Researcher: A methionine juts from a helix of our target, a bacterial cytoplasmic protein, into a largely hydrophobic site bordered by strands and loops.

The target sequence is: MNNPDLAKISDLKVDQKNLYREEVITDMKFATIRQLIPVLPDGQRDDRRNILFFGHTQIVTPGGALPLQFEIDAKSLKQAMDLFPEAVKKAFEELVEEMKEAQRRSESRIVVPGTPPGGKIVMP

The starting minibinder, 89 residues long, is: GGKSAREIAEEYLEGEDDLLKEIDEVISDKKLDPSTRNELYQIKDALKNTFKKLKKVDEKDEEKIAMYLFIISLLILMFQKIVEKFKNQ

Predicted starting complex, target first:
Amino acid sequence: MNNPDLAKISDLKVDQKNLYREEVITDMKFATIRQLIPVLPDGQRDDRRNILFFGHTQIVTPGGALPLQFEIDAKSLKQAMDLFPEAVKKAFEELVEEMKEAQRRSESRIVVPGTPPGGKIVMP
Amino acid sequence: GGKSAREIAEEYLEGEDDLLKEIDEVISDKKLDPSTRNELYQIKDALKNTFKKLKKVDEKDEEKIAMYLFIISLLILMFQKIVEKFKNQ
Repeated sequence: MNNPDLAKISDLKVDQKNLYREEVITDMKFATIRQLIPVLPDGQRDDRRNILFFGHTQIVTPGGALPLQFEIDAKSLKQAMDLFPEAVKKAFEELVEEMKEAQRRSESRIVVPGTPPGGKIVMP
Repeated sequence: GGKSAREIAEEYLEGEDDLLKEIDEVISDKKLDPSTRNELYQIKDALKNTFKKLKKVDEKDEEKIAMYLFIISLLILMFQKIVEKFKNQ
């Protein structure tokens, strides 16, 4: 087991070509959006790189809560908010479909006992 | 297979400790960015809570058992997708 080597920490360099100002916006209910605004080393906005948006939510199901994170293909915070519900639905549906495919292929560690998708899934 | 929901639940429960340990090993990887590390913590917490429910559910309540197994399976898939993404970098 290796102890952390504090002297090696001083060798780390900030990647000044890949800087973002990260803003976390939440409605204090169901939606959290991470907005990554590209910046130059002096902190001013880098207009050559696109703003990135990532969503996070908890989906409440009869079996428990699922934490979902997903990219939102948006160009503004307003658009990211408008797209958020559909992005959640798409992320969840894709996850469930991938699970069904994994089960069909060879039953690795993923087993869904005879259940079609169809339980009620409630957004908080 | 003709395994019952209970038999499948027993298999998942037998693997619980190994699964959580595997997630912890990935969380400890120094190459992992903070956002992904936080996502893994959330997946781990959800897994622990759902396993807890599975341990307490009436073994005759096959509907609830199936719901918990469905959630656990989705969480495992989410973990596997994160690992796969990092191996492909």

How do they meet?

Modeller: All structures and outcomes here are computed, not measured. The binder's third helix lies against that methionine, Met99, and the target's Leu66, Leu95, Val96 and Glu98. Its second helix follows the target strand carrying Pro67 and Gln69, and its first meets a loop around Arg109. Each design is compared with its parent, the best binder so far.

Researcher: I'd welcome your opinion on whether E39Q+L69A+I71V+L74W pushes affinity up or down.

Modeller: Down, in the prediction. The binder's Leu74 sits among target Leu66, Leu95, Val96 and Met99. Tryptophan reaches Leu68, Phe92 and the Pro67 backbone but leaves Val96 and Met99. Binder Val71 trades target Thr61 for Leu66, Gln39 hydrogen-bonds to target Gln69, and Ala69 gives up a marginal contact. The binder shifts, and its second helix loses packing on Pro67. Tryptophan's bulk may be responsible, but the mutations aren't separated.

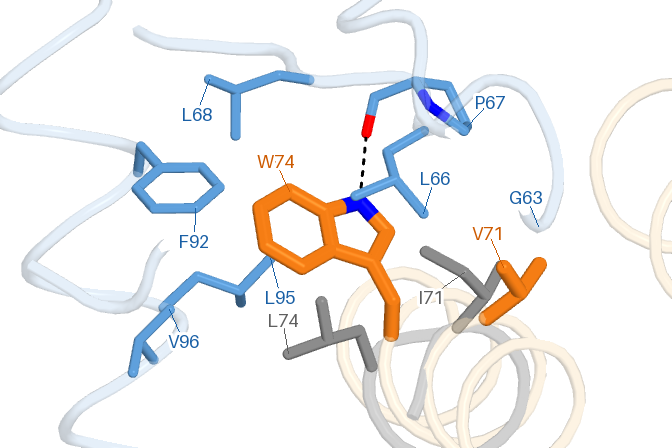
L74W and I71V near target Gly63, Leu66, Phe92 and Leu95, with old side chains gray, new ones orange and target residues blue. Throughout, dashed lines are the polar contacts of just the one model drawn; only those that persist from model to model count as bonds in the text.

Researcher: Does E39S do anything to binding at all?

Modeller: Not really, it's predicted to be neutral. Glu39, on the binder's second helix, rests against target Gln69, and serine hydrogen-bonds to it instead. One modest contact seems to replace another.

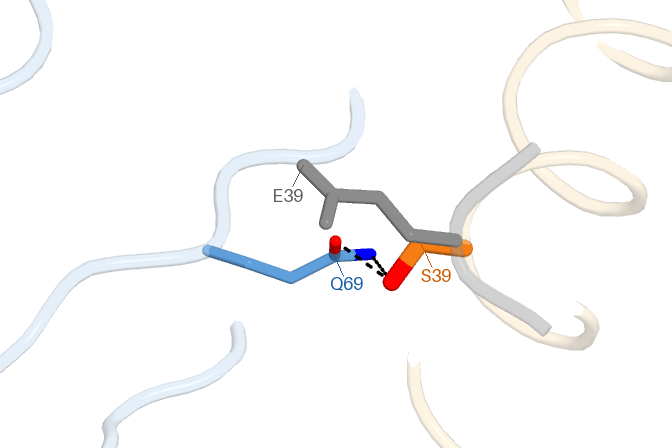
E39S beside target Gln69.

Researcher: If we swap in K53H, does the binder hold onto the target any differently?

Modeller: The modelled hold is much as before. Lys53, on the second helix, only grazes target Gly63 and Gly64. Histidine makes no lasting contact and the pose moves, but there was probably little to lose.

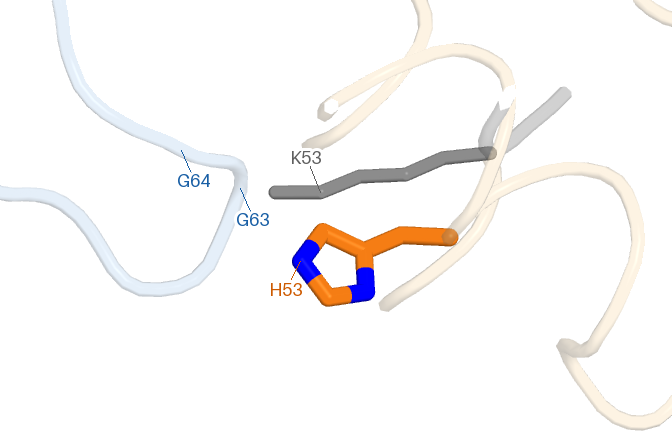
K53H near target Gly63 and Gly64.

Researcher: Would you expect Y12F to push affinity up or down?

Modeller: Neither direction, by the prediction. Tyr12, on the first helix, lies against target Val111 and hydrogen-bonds to the backbone there and at Arg109. Phenylalanine lacks the hydroxyl and settles on target Ile121 as the pose shifts, so those bonds appear replaceable.

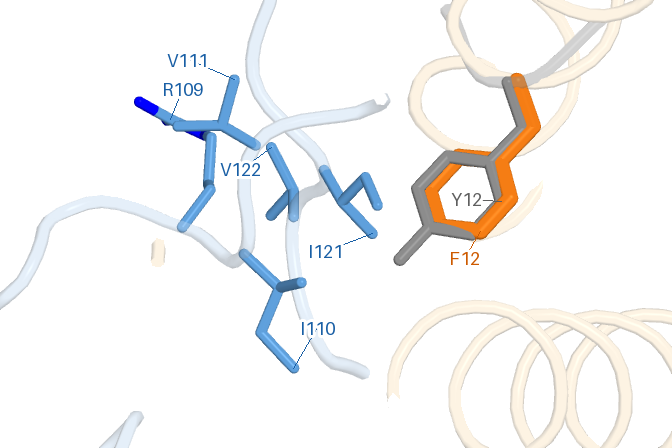
Y12F with target Arg109, Val111 and Ile121.

Researcher: Does L74A have any effect on binding?

Modeller: Hardly any is predicted. Alanine still touches target Leu66, Leu95 and Met99, though it loses Val96, and binder Ser73 comes off Met99. Alanine suits a helix well, which may offset the thinner packing.

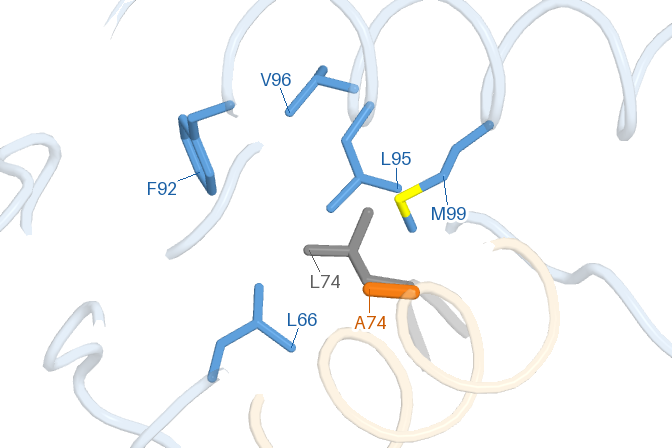
L74A among target Leu66, Leu95, Val96 and Met99.

Researcher: With Q42D+I71R+L74M+K81Y, does the binder hold on differently?

Modeller: Yes, its predicted hold is far weaker, and it has no reliable placement. In the parent, Gln42 rests on target Pro67, Ile71 on Thr61 and Gly63, and Leu74 in the hydrophobic patch, while Lys81 forms a salt bridge with target Glu98. Putting charges at packing positions could hurt, as could removing that bridge.

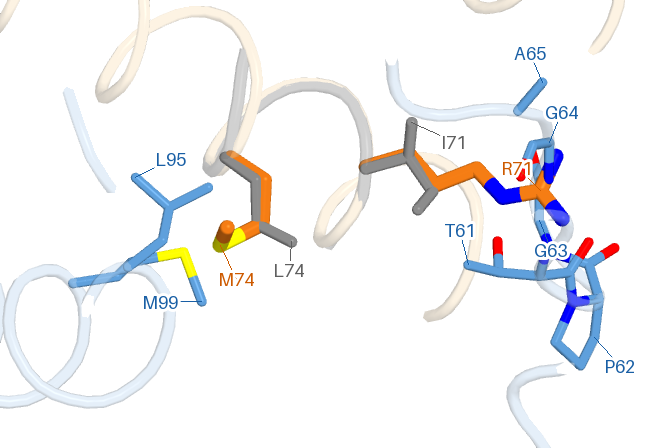
L74M and I71R laid onto the parent's pose, near target Thr61, Gly63, Leu95 and Met99.

Researcher: Which way does K81A move affinity, if at all?

Modeller: Sharply down, the prediction says, with no dependable pose left. Lys81, on the third helix, both lies against target Glu98 and pairs with its negative charge. Alanine has neither the reach nor the charge, which suggests that this pairing anchors the helix.

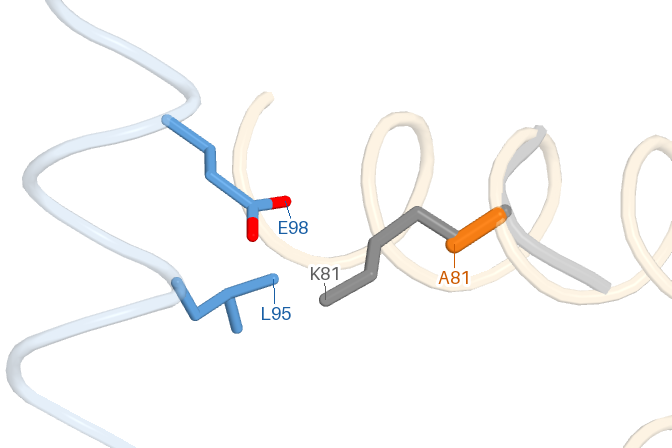
K81A laid onto the parent's pose, beside target Leu95 and Glu98.

Researcher: Does S35E+L74I+L77M+K81H do anything to binding?

Modeller: Yes, it greatly weakens predicted binding, and the new contacts can't be trusted. The parent's Ser35 hydrogen-bonds to target Arg34, and its Leu74 and Leu77 cover target Leu95 and Met99. Histidine is shorter than lysine and mostly uncharged, so losing the Glu98 bridge is plausible, though any of these mutations may contribute.

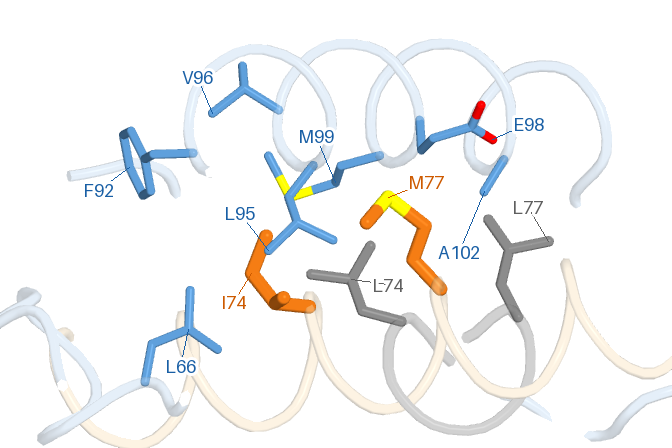
L74I and L77M with target Leu66, Leu95, Glu98 and Met99.

Researcher: If we swap in L74F, does the hold change?

Modeller: Yes, the binder is predicted to lose some hold. The ring keeps target Leu66, Leu95 and Met99 and reaches Phe92, but leaves Val96. Alanine also leaves Val96, at no apparent cost, so awkward bulk is the likelier explanation.

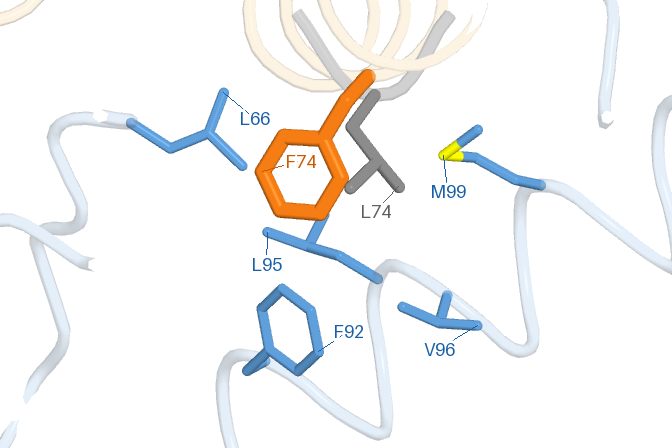
L74F among target Leu66, Phe92, Leu95, Val96 and Met99.

Researcher: What's your view of A66M+M67I+I71Y+M78F: affinity up or down?

Modeller: Far down, as computed, with no convincing bound arrangement. On the parent's third helix, Ala66 brushes target Pro113, Met67 and Ile71 cover the turn around target Gly63, and Met78 meets target Leu95. Larger side chains may crowd this face, but no single mutation can be blamed.

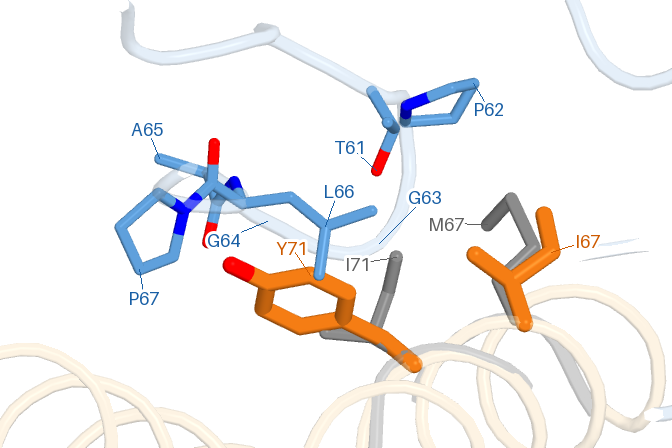
I71Y and M67I laid onto the parent's pose, along target Thr61 to Pro67.

Researcher: Does E22D affect binding at all?

Modeller: Not really, it's modelled as neutral. Glu22, on the first helix, forms a salt bridge with target Arg109 that the shorter aspartate doesn't keep. That bridge seems dispensable, perhaps because Arg109 sits on a loop. The starting design remains the parent.

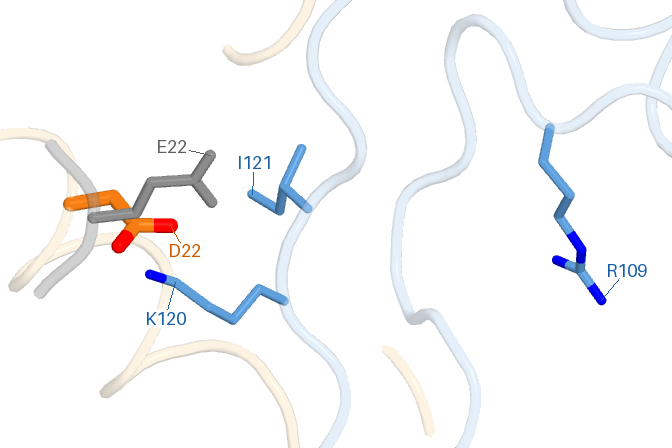
E22D near target Arg109, Lys120 and Ile121.

Researcher: With T50Q swapped in, does the binder hold on any differently?

Modeller: Yes, it's predicted to hold on better. Thr50, on the second helix, scarcely reaches target Gly63. The longer glutamine hydrogen-bonds to that residue's backbone, and the pose adjusts. Glycine leaves its backbone accessible, which probably suits an amide partner. This design becomes the parent.

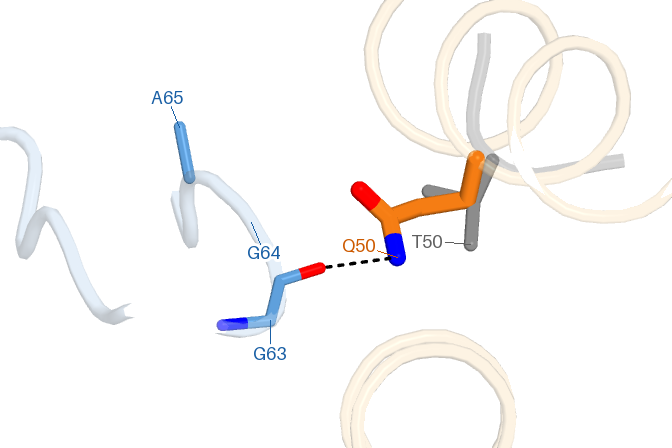
T50Q beside target Gly63, Gly64 and Ala65.

Researcher: Does adding D18E push affinity up or down?

Modeller: Neither, it seems from the prediction. The pose moves, but neither acid at this first-helix position keeps any contact with the target, and the parent stays.

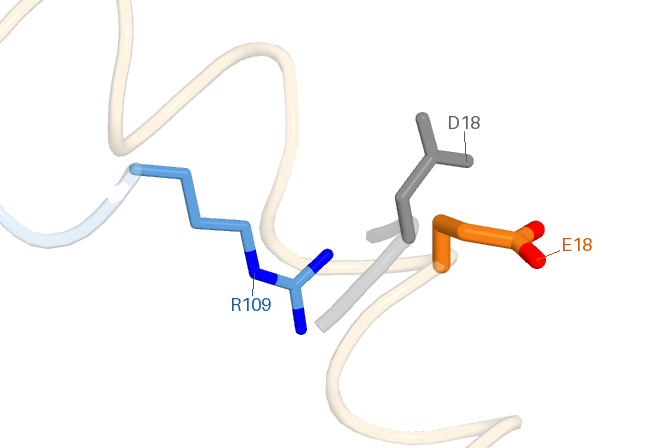
D18E with target Arg109.

Researcher: Does L74V do anything to binding?

Modeller: Yes, it weakens predicted binding severely. Valine keeps target Leu66 and Met99 but loses Leu95 and Val96. As the pose shifts, binder Met78 leaves Leu66 and Ile71 picks it up. Smaller size is an incomplete explanation, since alanine is tolerated, albeit in the earlier parent. Valine branches next to the backbone, which may unsettle the helix or its fit.

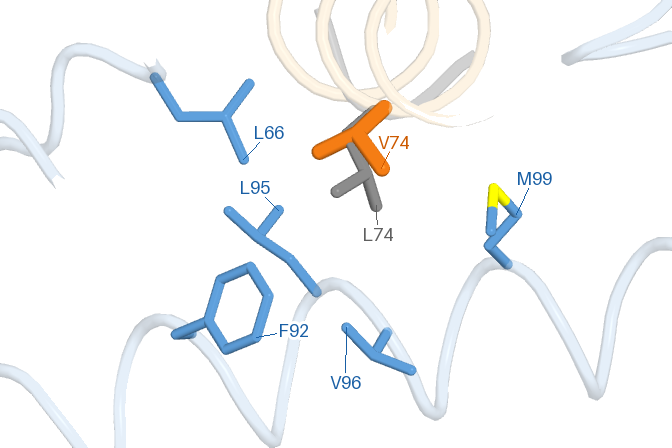
L74V among target Leu66, Leu95, Val96 and Met99.

Researcher: If we swap in S35A, is the hold any different?

Modeller: Not really; it's expected to be the same. This second-helix position loses its hydrogen bond to target Arg34, and alanine only skims Arg34 and Gln69. Water may satisfy the arginine just as well.

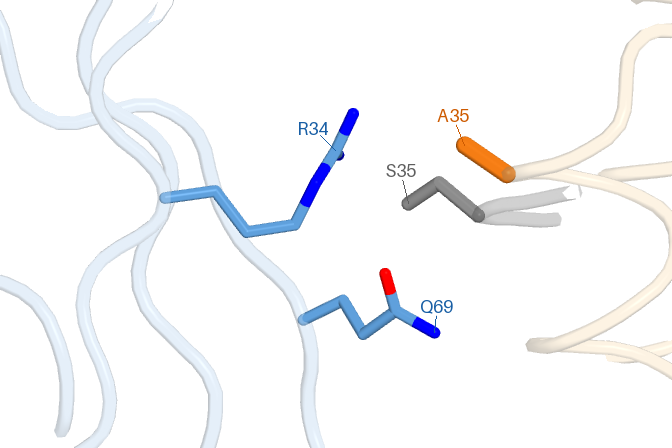
S35A near target Arg34 and Gln69.

Researcher: I'd welcome your opinion on whether I43V raises or lowers affinity.

Modeller: It lowers the predicted affinity. Ile43, on the second helix, just brushes target Pro67, and valine loses that touch. The pose shifts, and binder Gln42 gains a hydrogen bond to target Gln69. These contacts don't readily explain the drop.

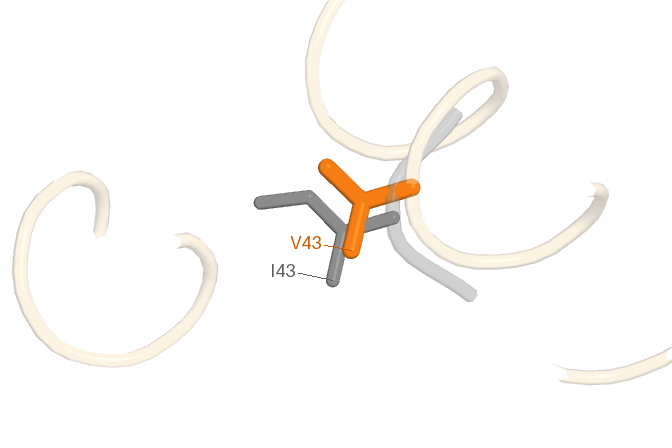
I43V, with no target residue close enough to be drawn.

Researcher: Does L74E change binding at all?

Modeller: Yes, modelled binding is far weaker, and no trustworthy pose emerges. The parent's leucine lies among target Leu66, Leu95, Val96 and Met99. Glutamate would have to shed water there with no positive partner, which is probably too costly.

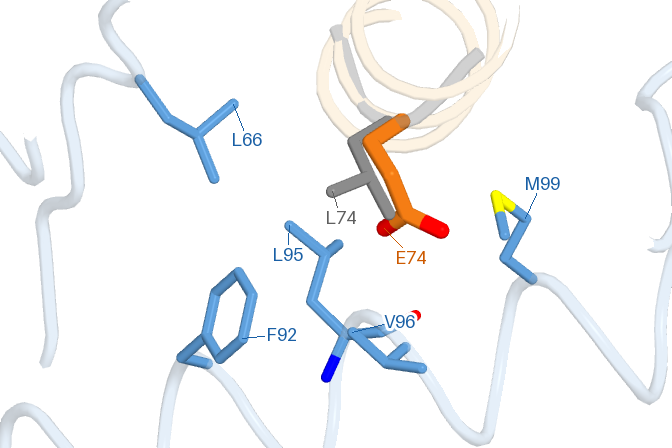
L74E laid onto the parent's pose, among target Leu66, Leu95, Val96 and Met99.

Researcher: If we swap in D18E+S35A+L77Y+M78Q, does the binder hold onto the target differently?

Modeller: Yes, it holds on better in the prediction. On the third helix, Tyr77 keeps leucine's contacts with target Leu95, Glu98 and Met99 and extends to Ala102. Binder Gln78 gives up methionine's packing on target Leu66 and Leu68, stays on Leu95 and hydrogen-bonds to the Pro67 backbone. The pose shifts, and binder Lys81 keeps its salt bridge to Glu98 but no longer packs against it.

D18E and S35A are each neutral alone, so the gain probably comes from position 77, 78 or both, though neither is isolated. All four mutations pass into the new parent.

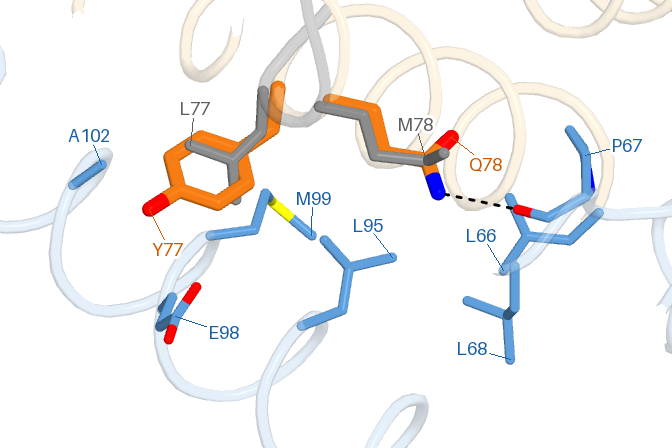
L77Y and M78Q with target Pro67, Leu95, Glu98, Met99 and Ala102.

Researcher: Would K81Y send affinity up or down?

Modeller: Steeply down, by the prediction, leaving the binder's placement uncertain. Tyrosine is large enough to pack but cannot form the salt bridge with target Glu98. Together with the alanine result, that points to lysine's positive charge as what matters.

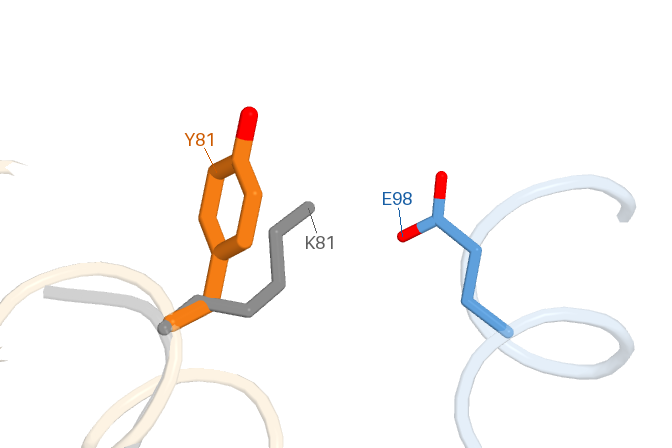
K81Y laid onto the parent's pose, beside target Glu98.

Researcher: Which design comes out best overall?

Modeller: The one carrying D18E+S35A+T50Q+L77Y+M78Q. It is predicted to bind far better than the start, with a confidently modelled interface.

Its sequence is: GGKSAREIAEEYLEGEDELLKEIDEVISDKKLDPATRNELYQIKDALKNQFKKLKKVDEKDEEKIAMYLFIISLLIYQFQKIVEKFKNQ

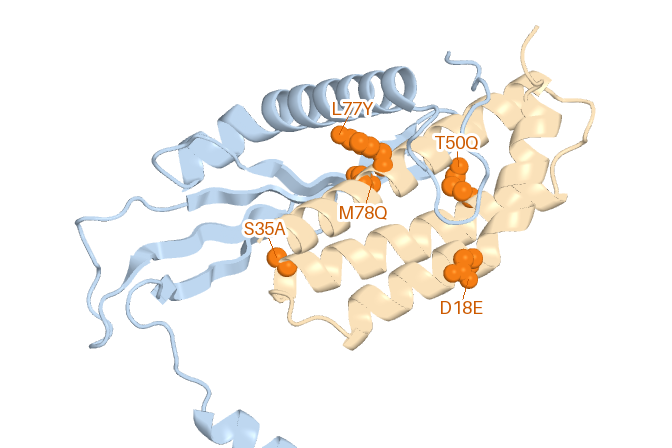
The whole final complex, with the target pale blue, the binder pale orange and side chains that differ from the start as orange spheres.

Researcher: So what does this target want from a binder?

Modeller: The predictions favor a helix with a hydrophobic face, where binder Phe70, Leu74, Leu75 and Tyr77 cover the patch formed by target Leu66, Leu95, Val96 and Met99, and binder Met67 and Ile71 rest on the neighboring turn. Around that core they favor lysine at 81 to pair with target Glu98, and glutamine at 50 to reach the target's Gly63 backbone. Tyrosine at 77 and glutamine at 78, which bonds to the target's Pro67 backbone, are supported only in combination.

They favor keeping binder Ile43, and at position 74 they accept leucine or, in the starting design, alanine. They argue against an aromatic ring, valine or a negative charge there, and against removing the positive charge at 81. Binder positions 12, 18, 22, 35, 39 and 53 tolerate the substitutions tried, so a hydrogen bond or salt bridge seen in a model does not necessarily carry the interface.